User: The target is a DUF4283 domain-containing protein from Nitunavirus.

Target sequence: MKEMSLLKNLMYFRNFYKGRSKWARKKYEKIKAEGQTRFTVMSDEEALVLWDTRAADYRCFGNMLNKIVNDHLKKTSLEESVWVKVLKPFGYYIEDHPIGELMKVDLIHVNDLVKDGYVKIVVNNMGENNPVDVDLDHLDPFEAEIIQPSEE

Starting minibinder: LEELSRQFEADDREFARLSLQAIRAIMAGDEDGYARTLRKMPASAIPVVEQLVYLVRNGGDGERAFRGFTAAFDRYFEVRIAENLERLRAQ

A model of the two together, with the target as the first chain:
Amino acid sequence: MKEMSLLKNLMYFRNFYKGRSKWARKKYEKIKAEGQTRFTVMSDEEALVLWDTRAADYRCFGNMLNKIVNDHLKKTSLEESVWVKVLKPFGYYIEDHPIGELMKVDLIHVNDLVKDGYVKIVVNNMGENNPVDVDLDHLDPFEAEIIQPSEE
Amino acid sequence: LEELSRQFEADDREFARLSLQAIRAIMAGDEDGYARTLRKMPASAIPVVEQLVYLVRNGGDGERAFRGFTAAFDRYFEVRIAENLERLRAQ
Repeated sequence: MKEMSLLKNLMYFRNFYKGRSKWARKKYEKIKAEGQTRFTVMSDEEALVLWDTRAADYRCFGNMLNKIVNDHLKKTSLEESVWVKVLKPFGYYIEDHPIGELMKVDLIHVNDLVKDGYVKIVVNNMGENNPVDVDLDHLDPFEAEIIQPSEE
Repeated sequence: LEELSRQFEADDREFARLSLQAIRAIMAGDEDGYARTLRKMPASAIPVVEQLVYLVRNGGDGERAFRGFTAAFDRYFEVRIAENLERLRAQ
């Protein structure tokens, strides 16, 4: 229970900062294209530095959080399983799993399957890995955006 | 401008690398390694790492951890922004 709560929180933080990186990159691109900033004392060049710094910091930190998630998954018992929803059809052990299936995967596999877009972790309204009362809105804003560390 | 951007990105990667190293030390019980890693970090980054340590050690209080972490990160980020703007203006 405590270990699953930590994993969920780490993944949420990772996804949050990944989303923040994309938001900051969009702001950067808008200023680059339109040449405007809302800060009257800040030049367009300074505004570009601000938003580039935000985007890069958020991305690097999201990548670091992902490595901590991977460390945690490797430390966790191989007998532990995680409830997931299938996003793309895939074979797992000797069975095929169709899109939309709620299934259990081994804890050590879950990060790679999420990374490759095959599954997402099921979290209910209480933040528990439980297929009952799944709140897809709680999971949706950042889960499709899991990134690979480009510098590893 | 592009040269400065590369330097800023390198600083970001170093912060992330040191943060990861610090957390790995804590998870391994290596308090000396943790202390050595923190000494390599700017003072503004230390509260961010401390919130990560709190999360790792306490596990379950996600909302409190999230509030403390985002507050610490925002303060660190404001220092980073000020430093990068100062470097740009010195060009």

Expert: Every structure and outcome described here is a computed prediction, and none comes from a binding measurement.

User: In helix 4 of the binder, R80 forms a salt bridge with the target's D57. What does R80Y do?

Expert: This replacement is expected to hurt, so the starting design remains the parent, the best design so far. The variant cannot be placed reliably on the target, which leaves the tyrosine's contacts unknown. A plausible cause is that a neutral ring cannot supply the positive charge that pairs with target D57.

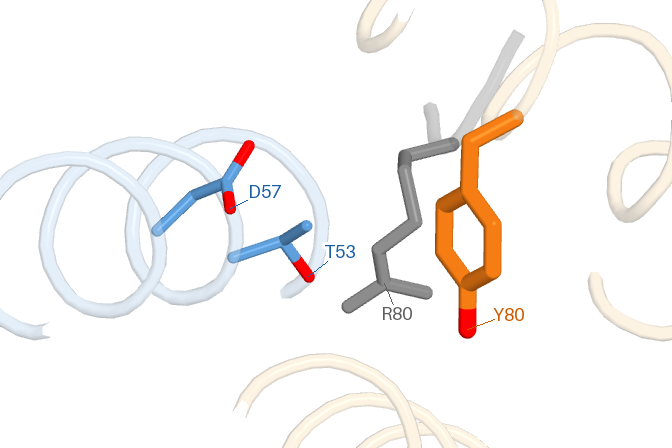
R80Y is shown with the old side chain in gray, the new one in orange, and target T53 and D57 in blue. Dashes in these pictures mark polar contacts in a single prediction; some don't hold up in repeat predictions, and the text doesn't count them.

User: Binder L55, in helix 3, rests against target L6, L10 and F13. How does L55M fare?

Expert: Little change is expected, and the parent keeps its leucine. Methionine still meets target L10 and F13, while exchanging L6 for N9. The two side chains are hydrophobic and similar in size, so they probably cover this patch about equally well.

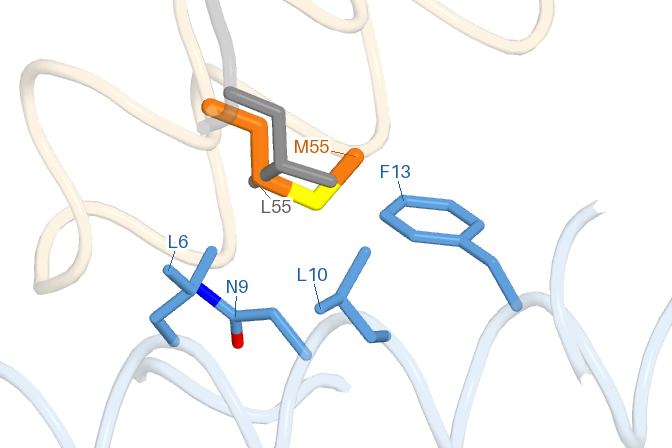
L55M is drawn with target L6, N9, L10 and F13.

User: What about L88V? This leucine in binder helix 4 lies against target E45, E46 and V49.

Expert: The variant comes out level with the parent and is set aside. Valine holds on to target E45 and V49 but no longer reaches E46, which suggests that the extra length of leucine adds little here.

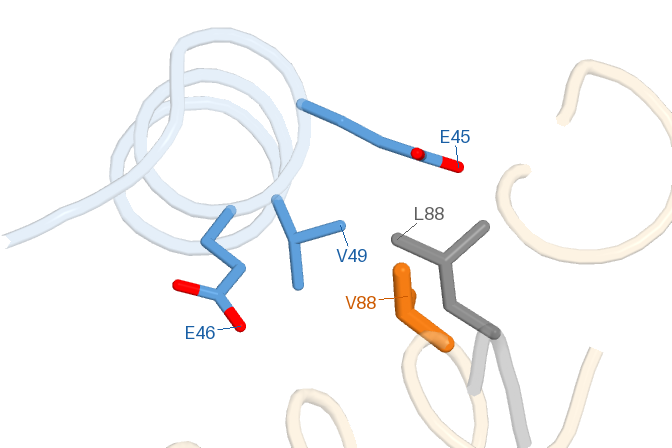
L88V appears beside target E45, E46 and V49.

User: G59 sits in a binder loop, where its backbone makes a hydrogen bond to target N9. What happens with G59P?

Expert: It is expected to help, and this variant becomes the parent. Proline preserves the backbone bond and adds packing against target K2 and L6. Nearby, binder L52 gains target F13 and L65, and binder L55 gains N9, although binder D12 loses its contact with target A56. The ring offers nonpolar surface that glycine lacks and also restricts the backbone, so the benefit may come from packing, a steadier loop or both.

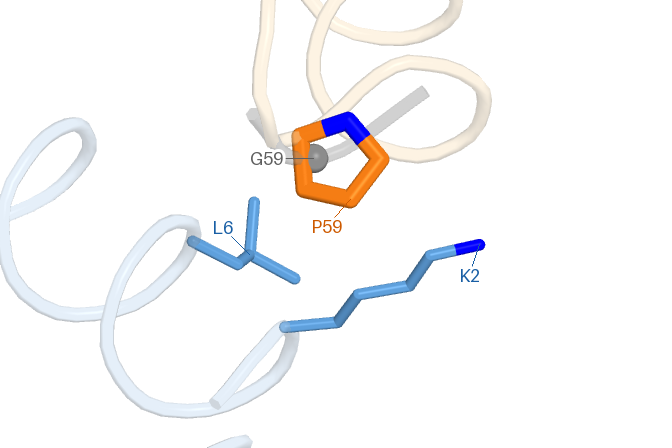
G59P is shown next to target K2 and L6.

User: In binder helix 1, D12 touches target D57 and C60. It forms a hydrogen bond with the D57 backbone, but also lies near that residue's negative charge. What is predicted for D12H?

Expert: No real difference, so the aspartate stays in the parent. Histidine contacts target T53, A56, D57 and C60 and makes a hydrogen bond to D57. Removing the like charge looks attractive, but the cost of fitting in a larger polar ring may offset it.

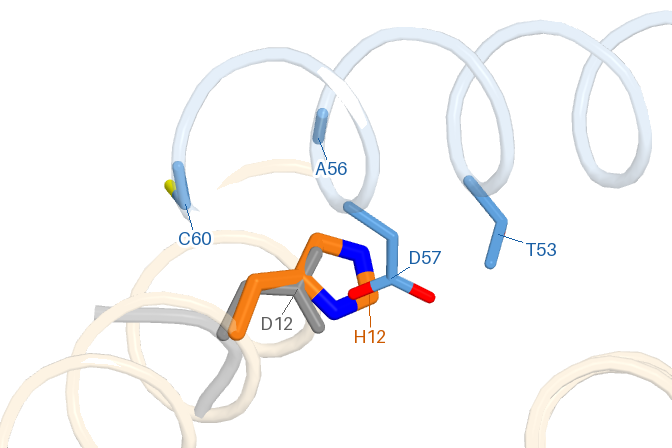
D12H is drawn among target T53, A56, D57 and C60.

User: Binder E9, also in helix 1, has a salt bridge to target R59. How does E9V compare?

Expert: It is expected to neither help nor hurt, and is not carried forward. Valine makes no lasting contact with the target, and binder F77 loses target T53. The salt bridge apparently contributes little, as is common for charge pairs that compete with water.

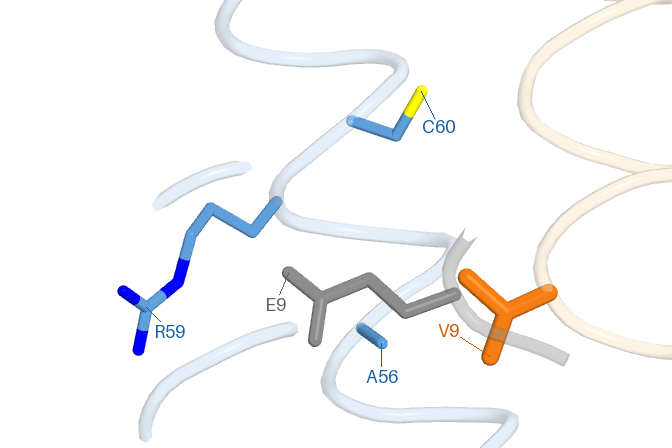
E9V appears with target A56, R59 and C60.

User: Further along binder helix 1, L20 leans on target M64 and K67. What does L20M do?

Expert: Methionine here is expected to hurt, so leucine is retained. The new side chain touches both of those residues and adds target I68, but binder A16 loses target C60 and binder L52 loses target M64. The longer, more flexible chain may disturb the surrounding fit even while it reaches further itself.

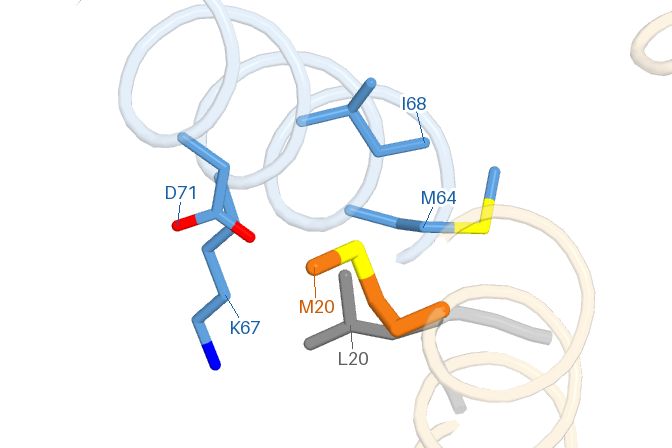
L20M is shown against target M64, K67, I68 and D71.

User: In the parent, F69 of binder helix 4 contacts target F13 and Y17. What about F69T?

Expert: The prediction is essentially unchanged, and F69 stays. Threonine touches target Y17 and F61. Elsewhere, binder D12 regains target A56 and binder L52 loses target M64. The contacts do not explain why giving up so large a ring makes so little difference.

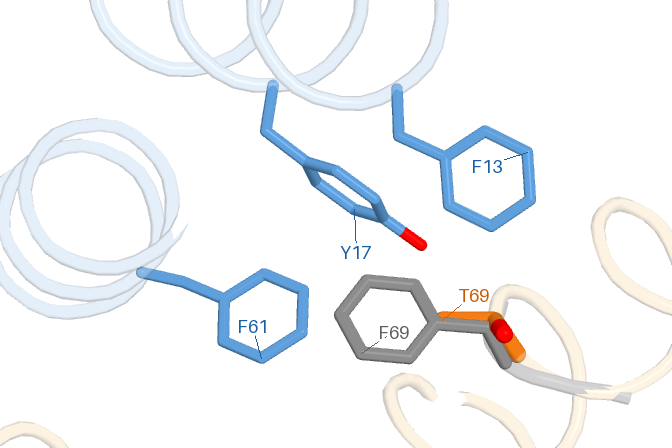
F69T is drawn with target F13, Y17 and F61.

User: Binder D12 still sits against target C60 and D57, with its bond to the D57 backbone and its like charge. What happens with D12A?

Expert: This replacement is expected to help, and it joins G59P in the new parent. Alanine fits against target A56, D57 and C60, with neither the hydrogen bond nor the repulsion. Binder R80 also gains target T53, while binder L52 loses target M64. Histidine removes the negative charge too, without benefit, so the likely advantage is being small as well as uncharged.

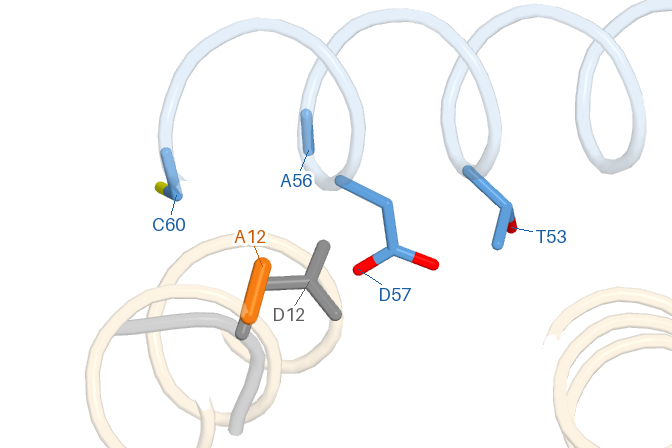
D12A appears among target T53, A56, D57 and C60.

User: T70 in binder helix 4 only grazes target F16 and Y17. How does T70V fare?

Expert: It ranks alongside the parent, which keeps threonine. Valine settles against target F16, and a salt bridge appears between binder D74 and target R20, while binder R13 loses target C60. These shifts may cancel, or each may simply be minor.

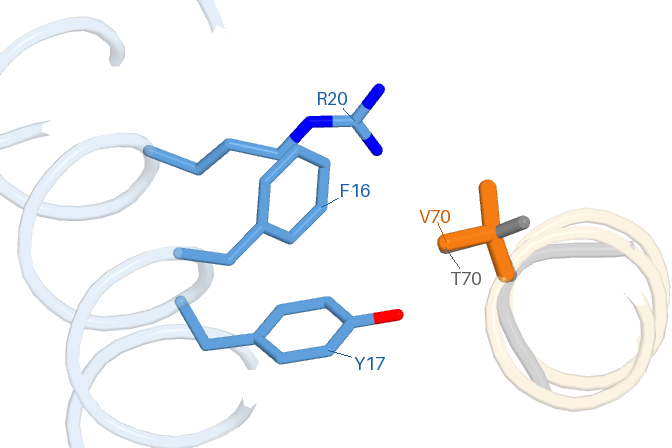
T70V is shown near target F16, Y17 and R20.

User: Binder F77, in the same helix, lies against target T53 and R54. What is the outlook for F77Q?

Expert: Glutamine is expected to help, so the parent now carries G59P, D12A and F77Q. The new side chain contacts target R54 and Y58 and forms a hydrogen bond with Y58. Binder A16 and S19 gain target M64 and binder I81 gains target R54, though binder A12 loses target D57. A slender amide probably suits this polar patch better than a phenyl ring, and it may let neighbouring residues settle closer.

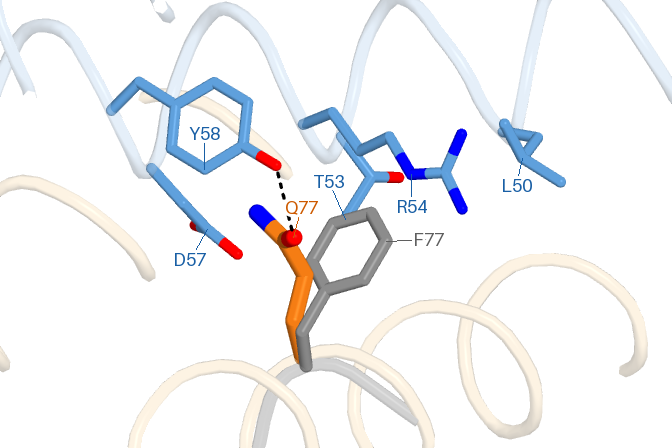
F77Q is drawn with target L50, T53, R54, D57 and Y58.

User: E63 in binder helix 4 has no persistent contact with the target. Does E63R change anything?

Expert: The effect is expected to be negligible, and the parent is unchanged. Arginine finds no stable partner either, which is probably why reversing the charge matters so little.

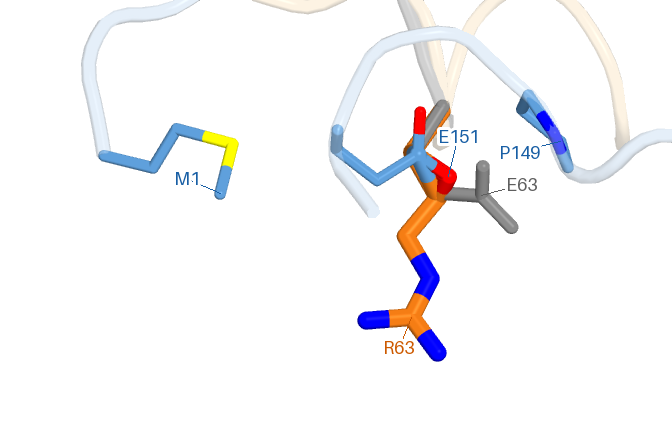
E63R appears with target M1, P149 and E151.

User: R89, in binder helix 4, forms a salt bridge with target E46. What does R89Y do?

Expert: The two designs are predicted to perform about equally, so arginine stays. Tyrosine lies against target E46 and makes a hydrogen bond to it, which may compensate for the lost charge pair. The same replacement is expected to hurt at binder R80, so the value of a salt bridge seems to depend on its setting.

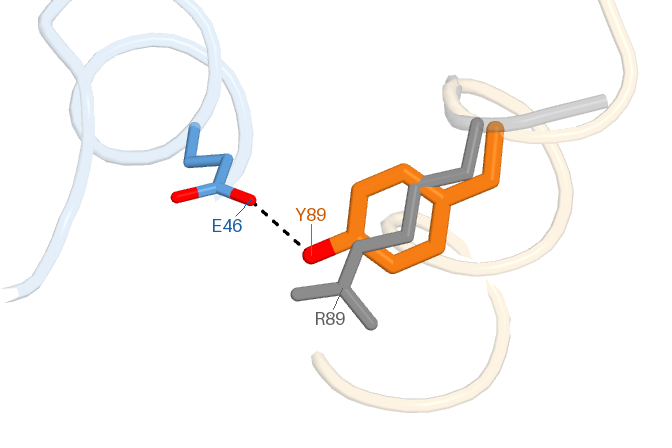
R89Y is shown beside target E46, with the old binder superimposed on the new pose.

User: Binder L55 now touches target L6, N9, L10 and F13. What about L55A?

Expert: Neither a gain nor a loss is expected, and leucine is kept. Alanine reaches only target F13, while binder S19 loses target M64 and binder L52 loses target F61. The contacts give no clear reason for this tolerance, but together with L55M it suggests that the position accepts nonpolar side chains of quite different sizes.

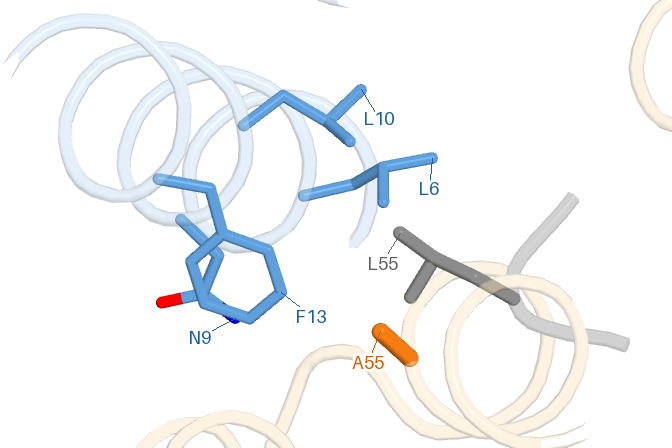
L55A is drawn against target L6, N9, L10 and F13.

User: L1, in the loop at the start of the binder, just brushes target V49. How does L1K compare?

Expert: It leaves the prediction much as it is and is not adopted. Lysine makes no consistent contact with the target, so this end of the chain probably contributes little with either residue.

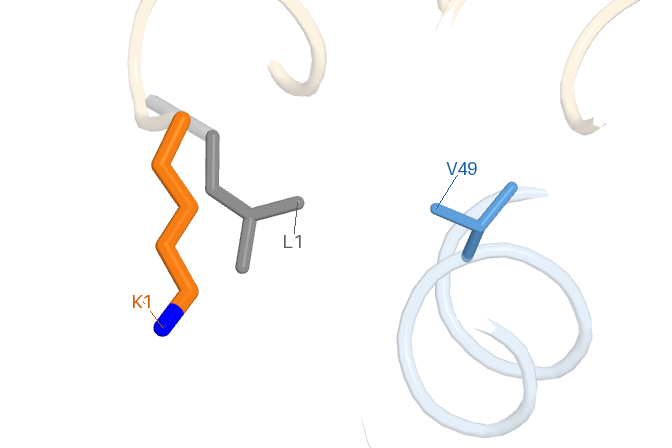
L1K appears near target V49.

User: Which design is best overall?

Expert: The one combining G59P, D12A and F77Q. Together, these replacements are expected to help greatly compared with the start.

Its sequence is: LEELSRQFEADAREFARLSLQAIRAIMAGDEDGYARTLRKMPASAIPVVEQLVYLVRNPGDGERAFRGFTAAFDRYQEVRIAENLERLRAQ

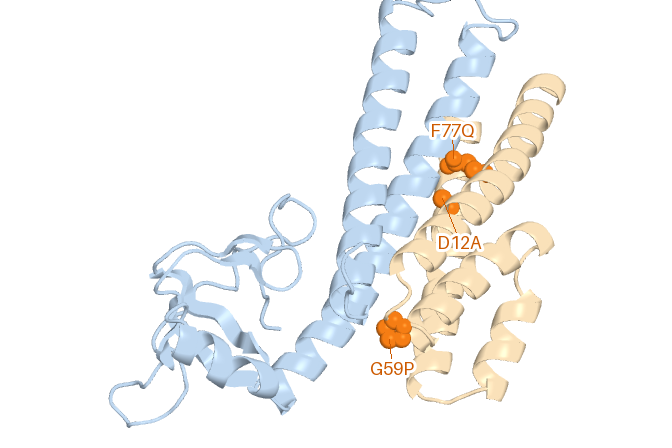
The whole final complex shows the target in pale blue and the binder in pale orange, with side chains that differ from the start as orange spheres.

User: What does this target want from a binder?

Expert: The predictions favor a broad hydrophobic face with a few well-placed polar groups. Binder F15, V48, L52, F66 and F73 cover an aromatic surface that includes target F13, F16, Y17 and F61, while binder I81 and L85 meet target L50 and V49. No variant tests those positions individually.

Among the tested binder positions, the predictions favor proline at 59 beside target L6, a small uncharged residue at 12 against target A56 and C60, and glutamine at 77 to bond with target Y58. They also favor keeping arginine at 80 opposite target D57 and leucine at 20 against target M64 and K67. Binder positions 1, 9, 55, 63, 69, 70, 88 and 89 tolerate the replacements tried, at least one at a time.

The choices to avoid are tyrosine at 80 and methionine at 20, while aspartate or histidine at 12 and phenylalanine at 77 are less favored. Additional contacts alone are a poor guide, since the predictions appear to reward side chains whose size, charge and polarity match the local surface.